Nanobody edits against a cupin domain-containing protein

Target, a cupin domain-containing protein from Pseudomonadota: MQVVKLSYPAPPDRLETLISLTKSSNLRHELGTAFLQKGTRMPDDGKSTHSRHEVSVILEGKLSTTAGGITTILEAGDIVSIPAGEPQFSLVLEDTRLIYVFFDD

Starting nanobody, numbered sequentially along the chain: QVQLQESGGGLVQPGGSLRLSCAASGFTIRNLPLRWYRQAPGEEREFVAFITIGSGRTNYADSVKGRFTISRDNGKNTLYLQMNSLKPEDTAVYFCVAEGLGYSESWGQGTQVTVSS

Predicted structure:
């Protein structure tokens, strides 16, 4: 059993990995946190794609996320699921704290 | 263009050491978790080591724990793998990988490590 206390990165760092379970190239699971300051764009230019499925839980703040051609405002209490390979970008509207999980499906 | 370039591979005797480097260009590694993978001929790629963002936590495959050390230098935009007490079983092509929240997966072309008498 592993217990990790929830924590967030300090700026200028944006991300912190809390739990990582990796057994092979096809079994990579990680849970981390983000603290994203208002005005941040992720990525800085263009769009990003991830090789793993993303599930993110917004704990505080607000951001605009565009994925698969659909733009959604995400707020505290929202949970978002983004398939592997789906291009995305986000604009951070208020200082935002979230938990993210990457996993292979 | 986003690129990762591995170097430092070569031929080494059992019990020897090598230090692999992975230089990034076209993006900064500062906000990215980084990984090393390896692939022996006829095998699937296998996880070797992971380092969190910054100089944070590390994780290793059981087969390399205590022998390999992953590290990064954000100022030089470079990831490292120090490999000690090398065994013939460590013979593989070694790849560095960057992928993180808001950053697309990028793989290096690999560097060959051969451990042989």
């Amino acid at each position: 059993m592993q217990v990790v206390k929830l924590s967030y990165p300090a700026p200028p760092d944006r991300l912190e990995t809390l739990i990582s379970l990796t057994k092979s190239s096809n079994l990579r699971h990680e849970l981390g946190t983000a603290f994203l300051q208002k005005g941040t764009r992720m990525p800085d230019d263009g769009k990003s794609t991830h090789s793993r499925h993303e599930v993110s839980v917004i704990l505080e703040g607000k951001l605009s996320t565009t994925a698969g051609g659909i733009t959604t405002i995400l707020e505290a209490g929202d949970i978002v699921s983004i398939p592997a390979g789906e291009p995305q970008f986000s604009l951070v509207l208020e200082d935002t704290r979230l938990i993210y999980v990457f996993f292979d499906d | 263009q986003v690129q990762l370039q591995e170097s430092g591979g070569g031929l080494v005797q059992p019990g020897g050491s090598l230090r692999l480097s992975c230089a990034a260009s076209g993006f900064t590694i500062r906000n990215l978790p980084l990984r090393w993978y390896r692939q022996a001929p006829g095998e699937e790629r296998e996880f070797v080591a992971f380092i969190t963002i910054g100089s944070g936590r590390t994780n290793y495959a059981d087969s390399v724990k205590g022998r390999f050390t992953i590290s990064r230098d954000n100022g030089k935009n470079t990831l490292y793998l120090q490999m000690n007490s090398l065994k013939p079983e460590d013979t593989a092509v070694y790849f560095c990988v960057a992928e993180g929240l808001g950053y697309s997966e990028s793989w290096g072309q690999g560097t060959q490590v051969t451990v042989s008498s």

All structures and binding effects here were computed rather than measured, and they may be mistaken.

1. L101K+Y103P altered CDR3, where L101 packed against target L15, Y100 and F102, and Y103 grazed target S48 and H50. Predicted affinity was far lower than for the starting design, which remained the incumbent. No reliable pose emerged. Lysine may have been costly to bury among nonpolar groups, or proline may have distorted the loop.

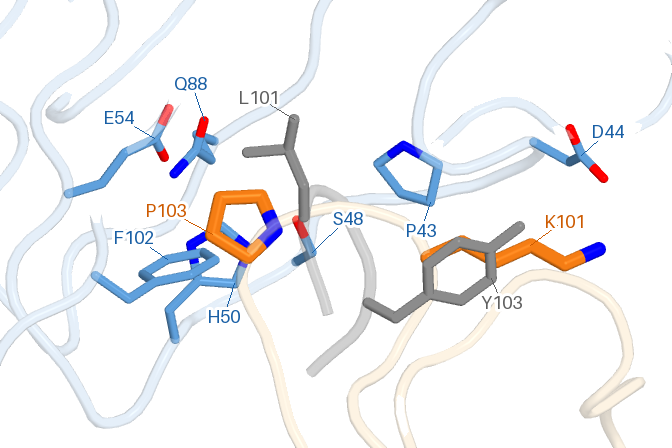
L101K+Y103P laid onto the earlier pose near target H50, E54 and F102, with old side chains gray, new ones orange and target residues blue. Dashes in these pictures mark polar contacts in a single prediction; the text goes by what most predictions agree on, which may be fewer bonds.

2. I53M+G102P replaced a CDR2 isoleucine resting on target L15 and a CDR3 glycine whose backbone hydrogen-bonded to target H50. The modelled interaction got much weaker, with no dependable pose. Proline lacks an amide hydrogen and restricts the backbone, making it a plausible but unisolated cause.

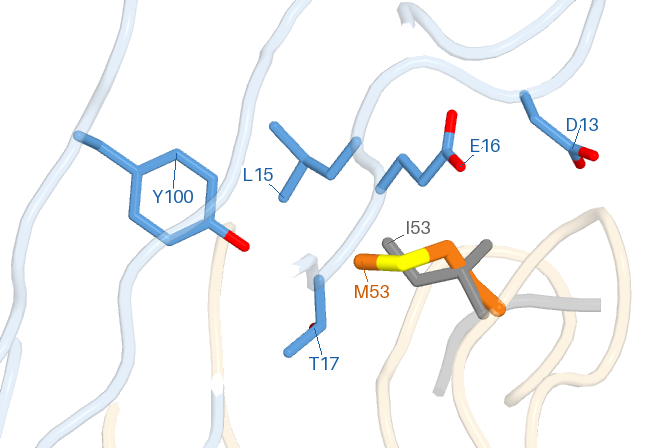
I53M beside target L15, E16 and T17.

3. N31K+L101Q+E105N changed three contacting residues. In CDR1, N31 hydrogen-bonded to the backbone of target R14. L101 occupied the nonpolar patch, while E105 formed a salt bridge with target R28 and a hydrogen bond with S51. The variant was expected to be a far weaker binder. Its placement was uncertain, and the damage could not be apportioned.

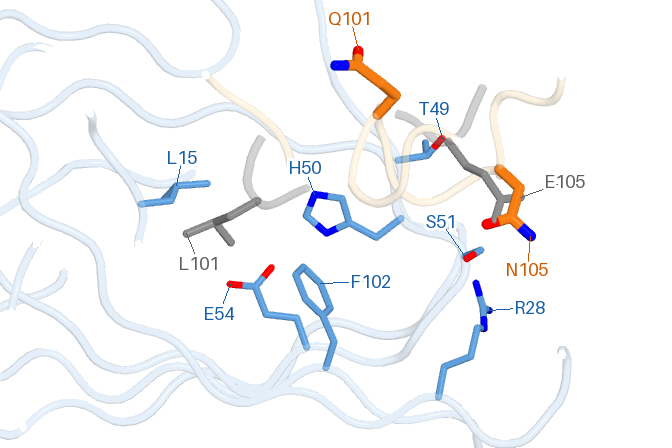
L101Q+E105N laid onto the earlier pose near target L15, R28, S51 and F102.

4. E99S shortened a CDR3 glutamate that formed salt bridges with target R28 and R52 and hydrogen-bonded to S51. The modelled interface deteriorated sharply, leaving no trustworthy pose. Serine presumably lacked the charge and reach to engage this basic patch.

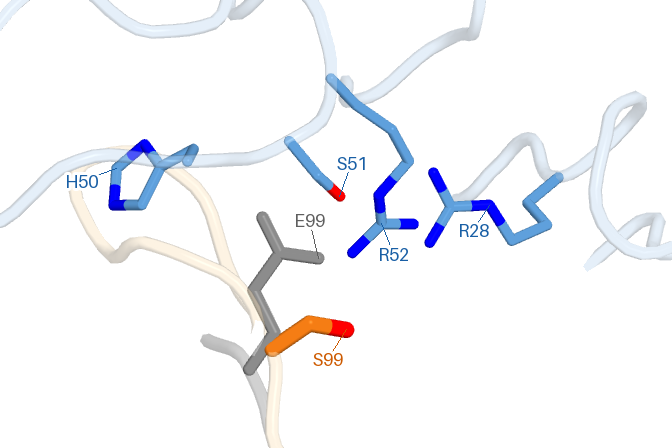
E99S laid onto the earlier pose near target R28, S51 and R52.

5. I53A trimmed the CDR2 side chain lying against target L15. Predicted affinity was higher, and the variant became the incumbent. The backbone of A53 hydrogen-bonded to target T17, including a main-chain pairing, although framework R45 lost its bond to target S25. A smaller side chain probably let CDR2 approach the target strand more closely.

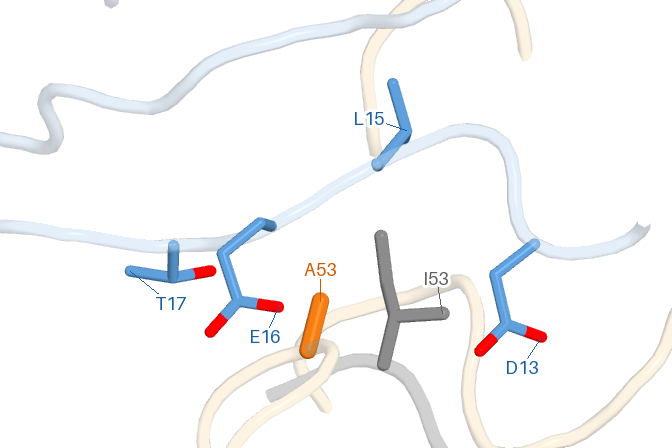
I53A beside target L15, E16 and T17.

6. F50E+R57N+L101W spanned CDR2 and CDR3. F50 packed on target S20, R57 hydrogen-bonded to the backbone of target T17 and L18, and L101 lay among target L15, M42, E54, Y100 and F102. The modelled interaction got stronger, and all three edits were carried forward.

E50 hydrogen-bonded to target S20, while N57 made no lasting contact. W101 reached further, to target L36 and L98, and hydrogen-bonded to E54 and S56. Binder E99 lost its links to target R28 and S51. Tryptophan plausibly suited a largely nonpolar pocket containing polar groups, but this variant did not isolate its contribution.

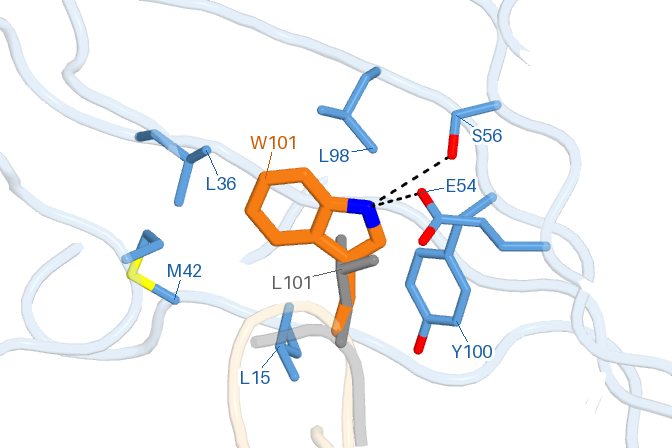
L101W among target L15, L36, M42, E54, S56, L98 and Y100.

7. P33A+N57R replaced a CDR1 proline that brushed target T17 and E30, and restored arginine where N57 had no steady partner. The modelled interface improved, giving a new incumbent. R57 again hydrogen-bonded to the backbone of target T17 and L18, while A33 only skimmed T17. Arginine's reach toward backbone carbonyls offered a likely explanation, though alanine may also have helped.

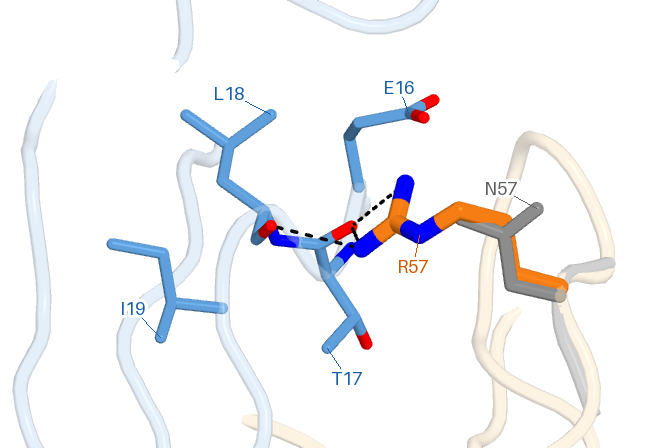
N57R beside target E16, T17, L18 and I19.

8. W101F changed the CDR3 residue that filled the target pocket and hydrogen-bonded to E54 and S56. Predicted affinity was lower, so tryptophan stayed. F101 still packed on target L15, L98, Y100 and F102, but lost L36, M42 and the hydrogen bonds. Both the size of the indole ring and its NH donor probably mattered.

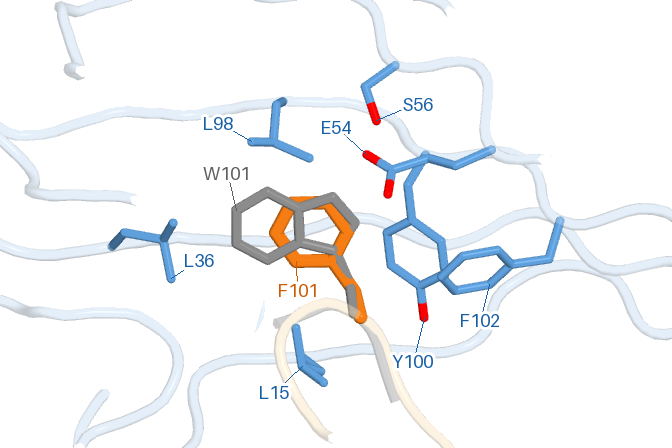
W101F among target L15, L36, E54, S56, L98, Y100 and F102.

9. A53N+G102F enlarged two small residues. A53 packed on target L15 and paired with the T17 backbone, while G102 lightly touched target M42, P43, S48 and H50. This variant was expected to bind much more weakly than the incumbent.

N53 still hydrogen-bonded to target T17, but without the main-chain pairing. F102 of the binder packed on target R14, L15, M42 and P43, while W101 lost its bond to target S56 and Y103 its bond to target R14. The added bulk may have displaced CDR3, although either edit could have contributed.

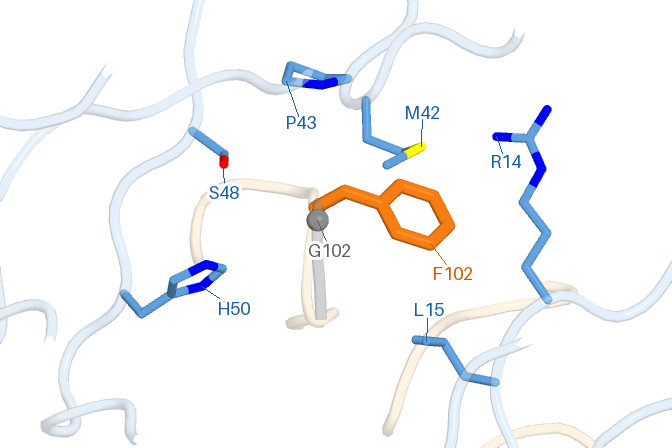
G102F near target R14, L15, M42 and P43.

10. N31D+A53S edited the asparagine bonded to the backbone of target R14 and the alanine paired with target T17. Predicted affinity was essentially unchanged, and the incumbent stayed. D31 kept the R14 bond but sat near the like charge of target D13. S53 preserved the main-chain pairing and hydrogen-bonded to T17. Either both edits were tolerated or their effects cancelled.

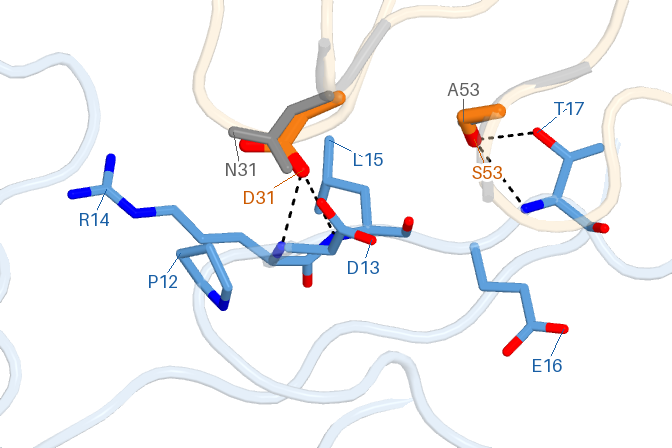
N31D+A53S along target D13, R14, L15 and T17.

11. S104L replaced a CDR3 serine that packed on target S48 and hydrogen-bonded to the T49 backbone. The modelled interaction got stronger, and leucine was retained. L104 kept the S48 packing without the hydrogen bond, while neighbouring E105 gained packing on target H50 and S51. The benefit may have come from a better-seated loop.

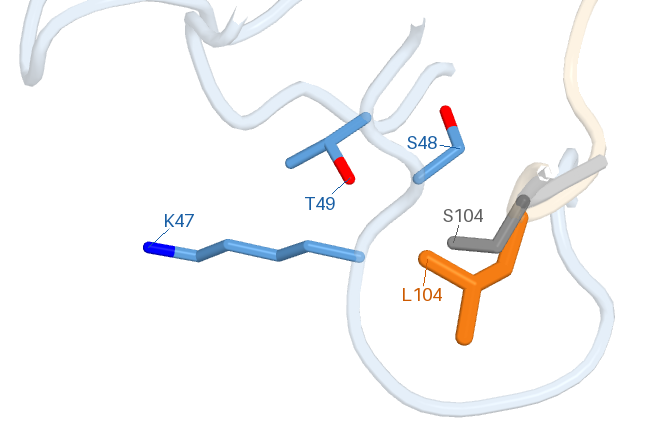
S104L beside target K47, S48 and T49.

12. E50I+G54D+G100T replaced the glutamate bonded to target S20, a CDR2 glycine paired with the backbone of target L15, and a CDR3 glycine grazing target L15, H50 and F102. Predicted affinity was far lower, and no convincing pose was found. The lost hydrogen bond or crowding at either glycine site could have been responsible.

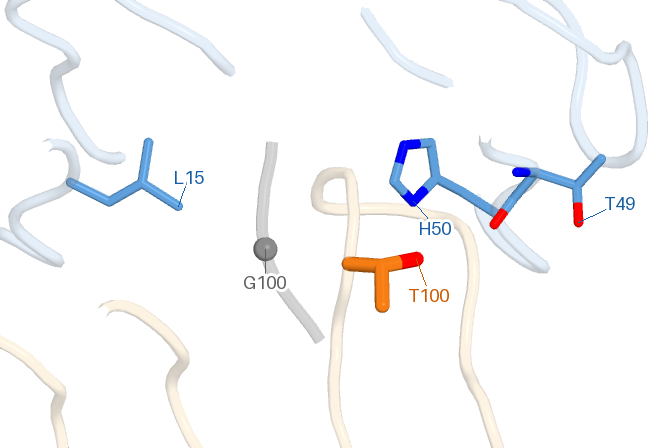
G100T laid onto the earlier pose near target L15, T49 and H50.

13. G102M added a side chain where glycine made only glancing contact with target M42, P43, S48 and H50. The modelled interface deteriorated greatly. M102 packed on target M42, Q88, F89 and S90, yet binder S55, over in CDR2, lost its hydrogen bonds to target E16. Together with the proline and phenylalanine variants, this suggested that the loop needed glycine's small size or flexibility.

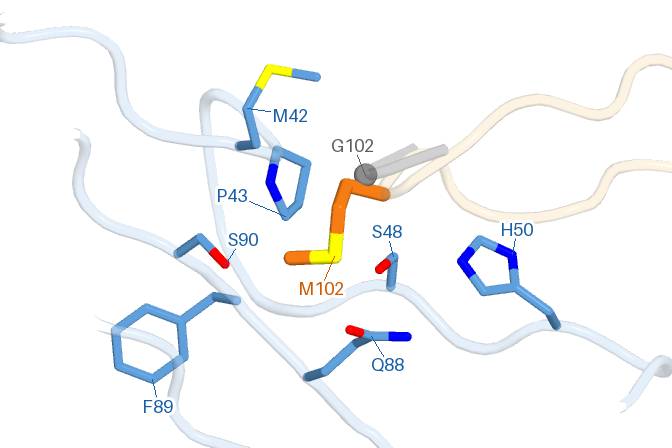
G102M near target M42, Q88, F89 and S90.

14. A33L enlarged the CDR1 alanine that skimmed target T17. The variant was expected to be a weaker binder and was set aside. L33 packed on T17 with no other contact changes, so the contacts did not explain the loss.

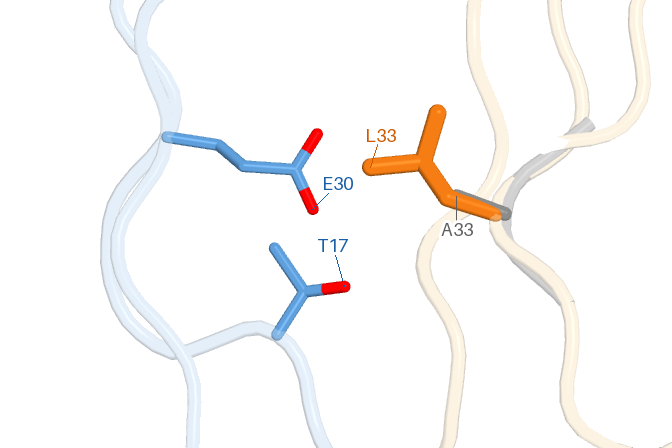
A33L near target T17 and E30.

15. R30S removed a CDR1 arginine that formed a salt bridge with target D13. The modelled interaction held about level, and the incumbent was kept. S30 had no stable partner, but binder N31 gained packing on target D13 and a bond to the L15 backbone. The salt bridge seemed dispensable, perhaps because this neighbour compensated.

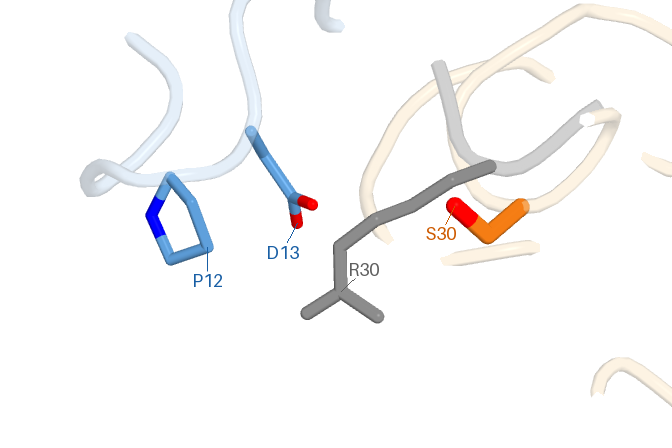
R30S near target P12 and D13.

16. W101Y+L104S changed the pocket-filling tryptophan and the leucine resting on target S48. Predicted affinity was lower than the incumbent's. Y101 lost target L36, M42 and L63 and the hydrogen bonds to E54 and S56. S104 regained its bond to target T49, while binder E105 lost its packing on target H50. Given the earlier single edits at these positions, both changes probably contributed.

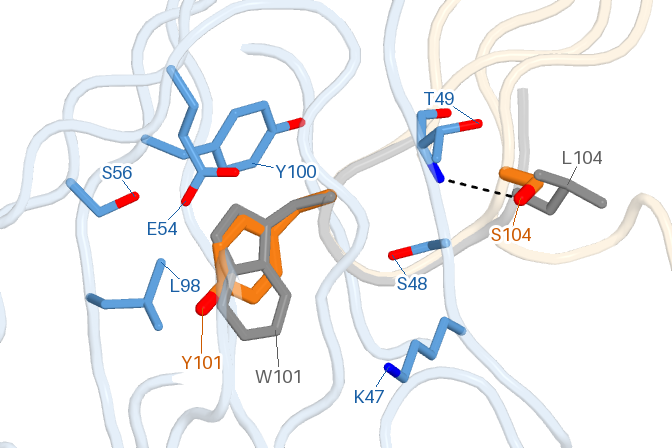
W101Y+L104S near target S48, T49, E54, S56, L98 and Y100.

17. E105M replaced the CDR3 glutamate that paired with the backbone of target T49, packed on H50 and S51, and hydrogen-bonded to S51. The modelled interaction got much weaker. M105 kept only the S51 packing, and distant binder A53 lost its main-chain pairing with target T17. Glutamate's hydrogen bonds probably helped position the whole nanobody.

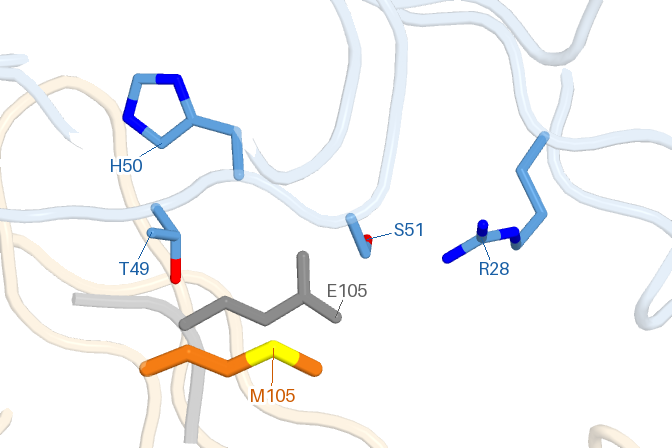
E105M near target R28, T49, H50 and S51.

The best design was the variant from paragraph 11, carrying P33A+F50E+I53A+L101W+S104L. It had a confidently modelled interface and was expected to be a far stronger binder than the start.

Final sequence: QVQLQESGGGLVQPGGSLRLSCAASGFTIRNLALRWYRQAPGEEREFVAEITAGSGRTNYADSVKGRFTISRDNGKNTLYLQMNSLKPEDTAVYFCVAEGWGYLESWGQGTQVTVSS

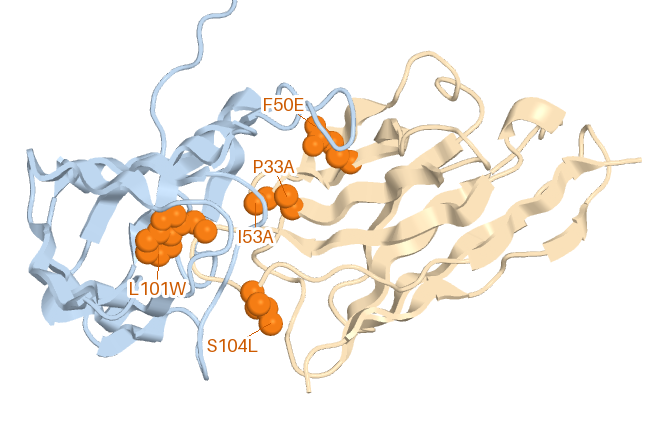
The final complex, with the target pale blue, the binder pale orange and side chains differing from the start as orange spheres.

The predictions favored a CDR3 anchored by W101, which filled the target pocket lined by L15, L36, M42, L63, L98, Y100 and F102 while hydrogen-bonding to E54 and S56. They also favored glutamates at binder 99, facing target R52, and at 105, bonding to target S51, along with glycine at 102 and leucine at 104.

In CDR2, the predictions favored a small residue at 53, alanine or possibly serine, allowing backbone pairing along target L15 to T17. R57 and E50 supplied hydrogen bonds to target T17, L18 and S20, though neither was tested alone. Throughout the start and final designs, binder R35 paired with target E30, and framework Y37, R45 and F47 met the target loop from T22 to S25.

The predictions argued against smaller aromatics at binder 101, bulk at 33 or 102, and removing either CDR3 glutamate. Lysine or glutamine at 101 and prolines in CDR3 also looked unfavorable, but appeared only in combination with other edits.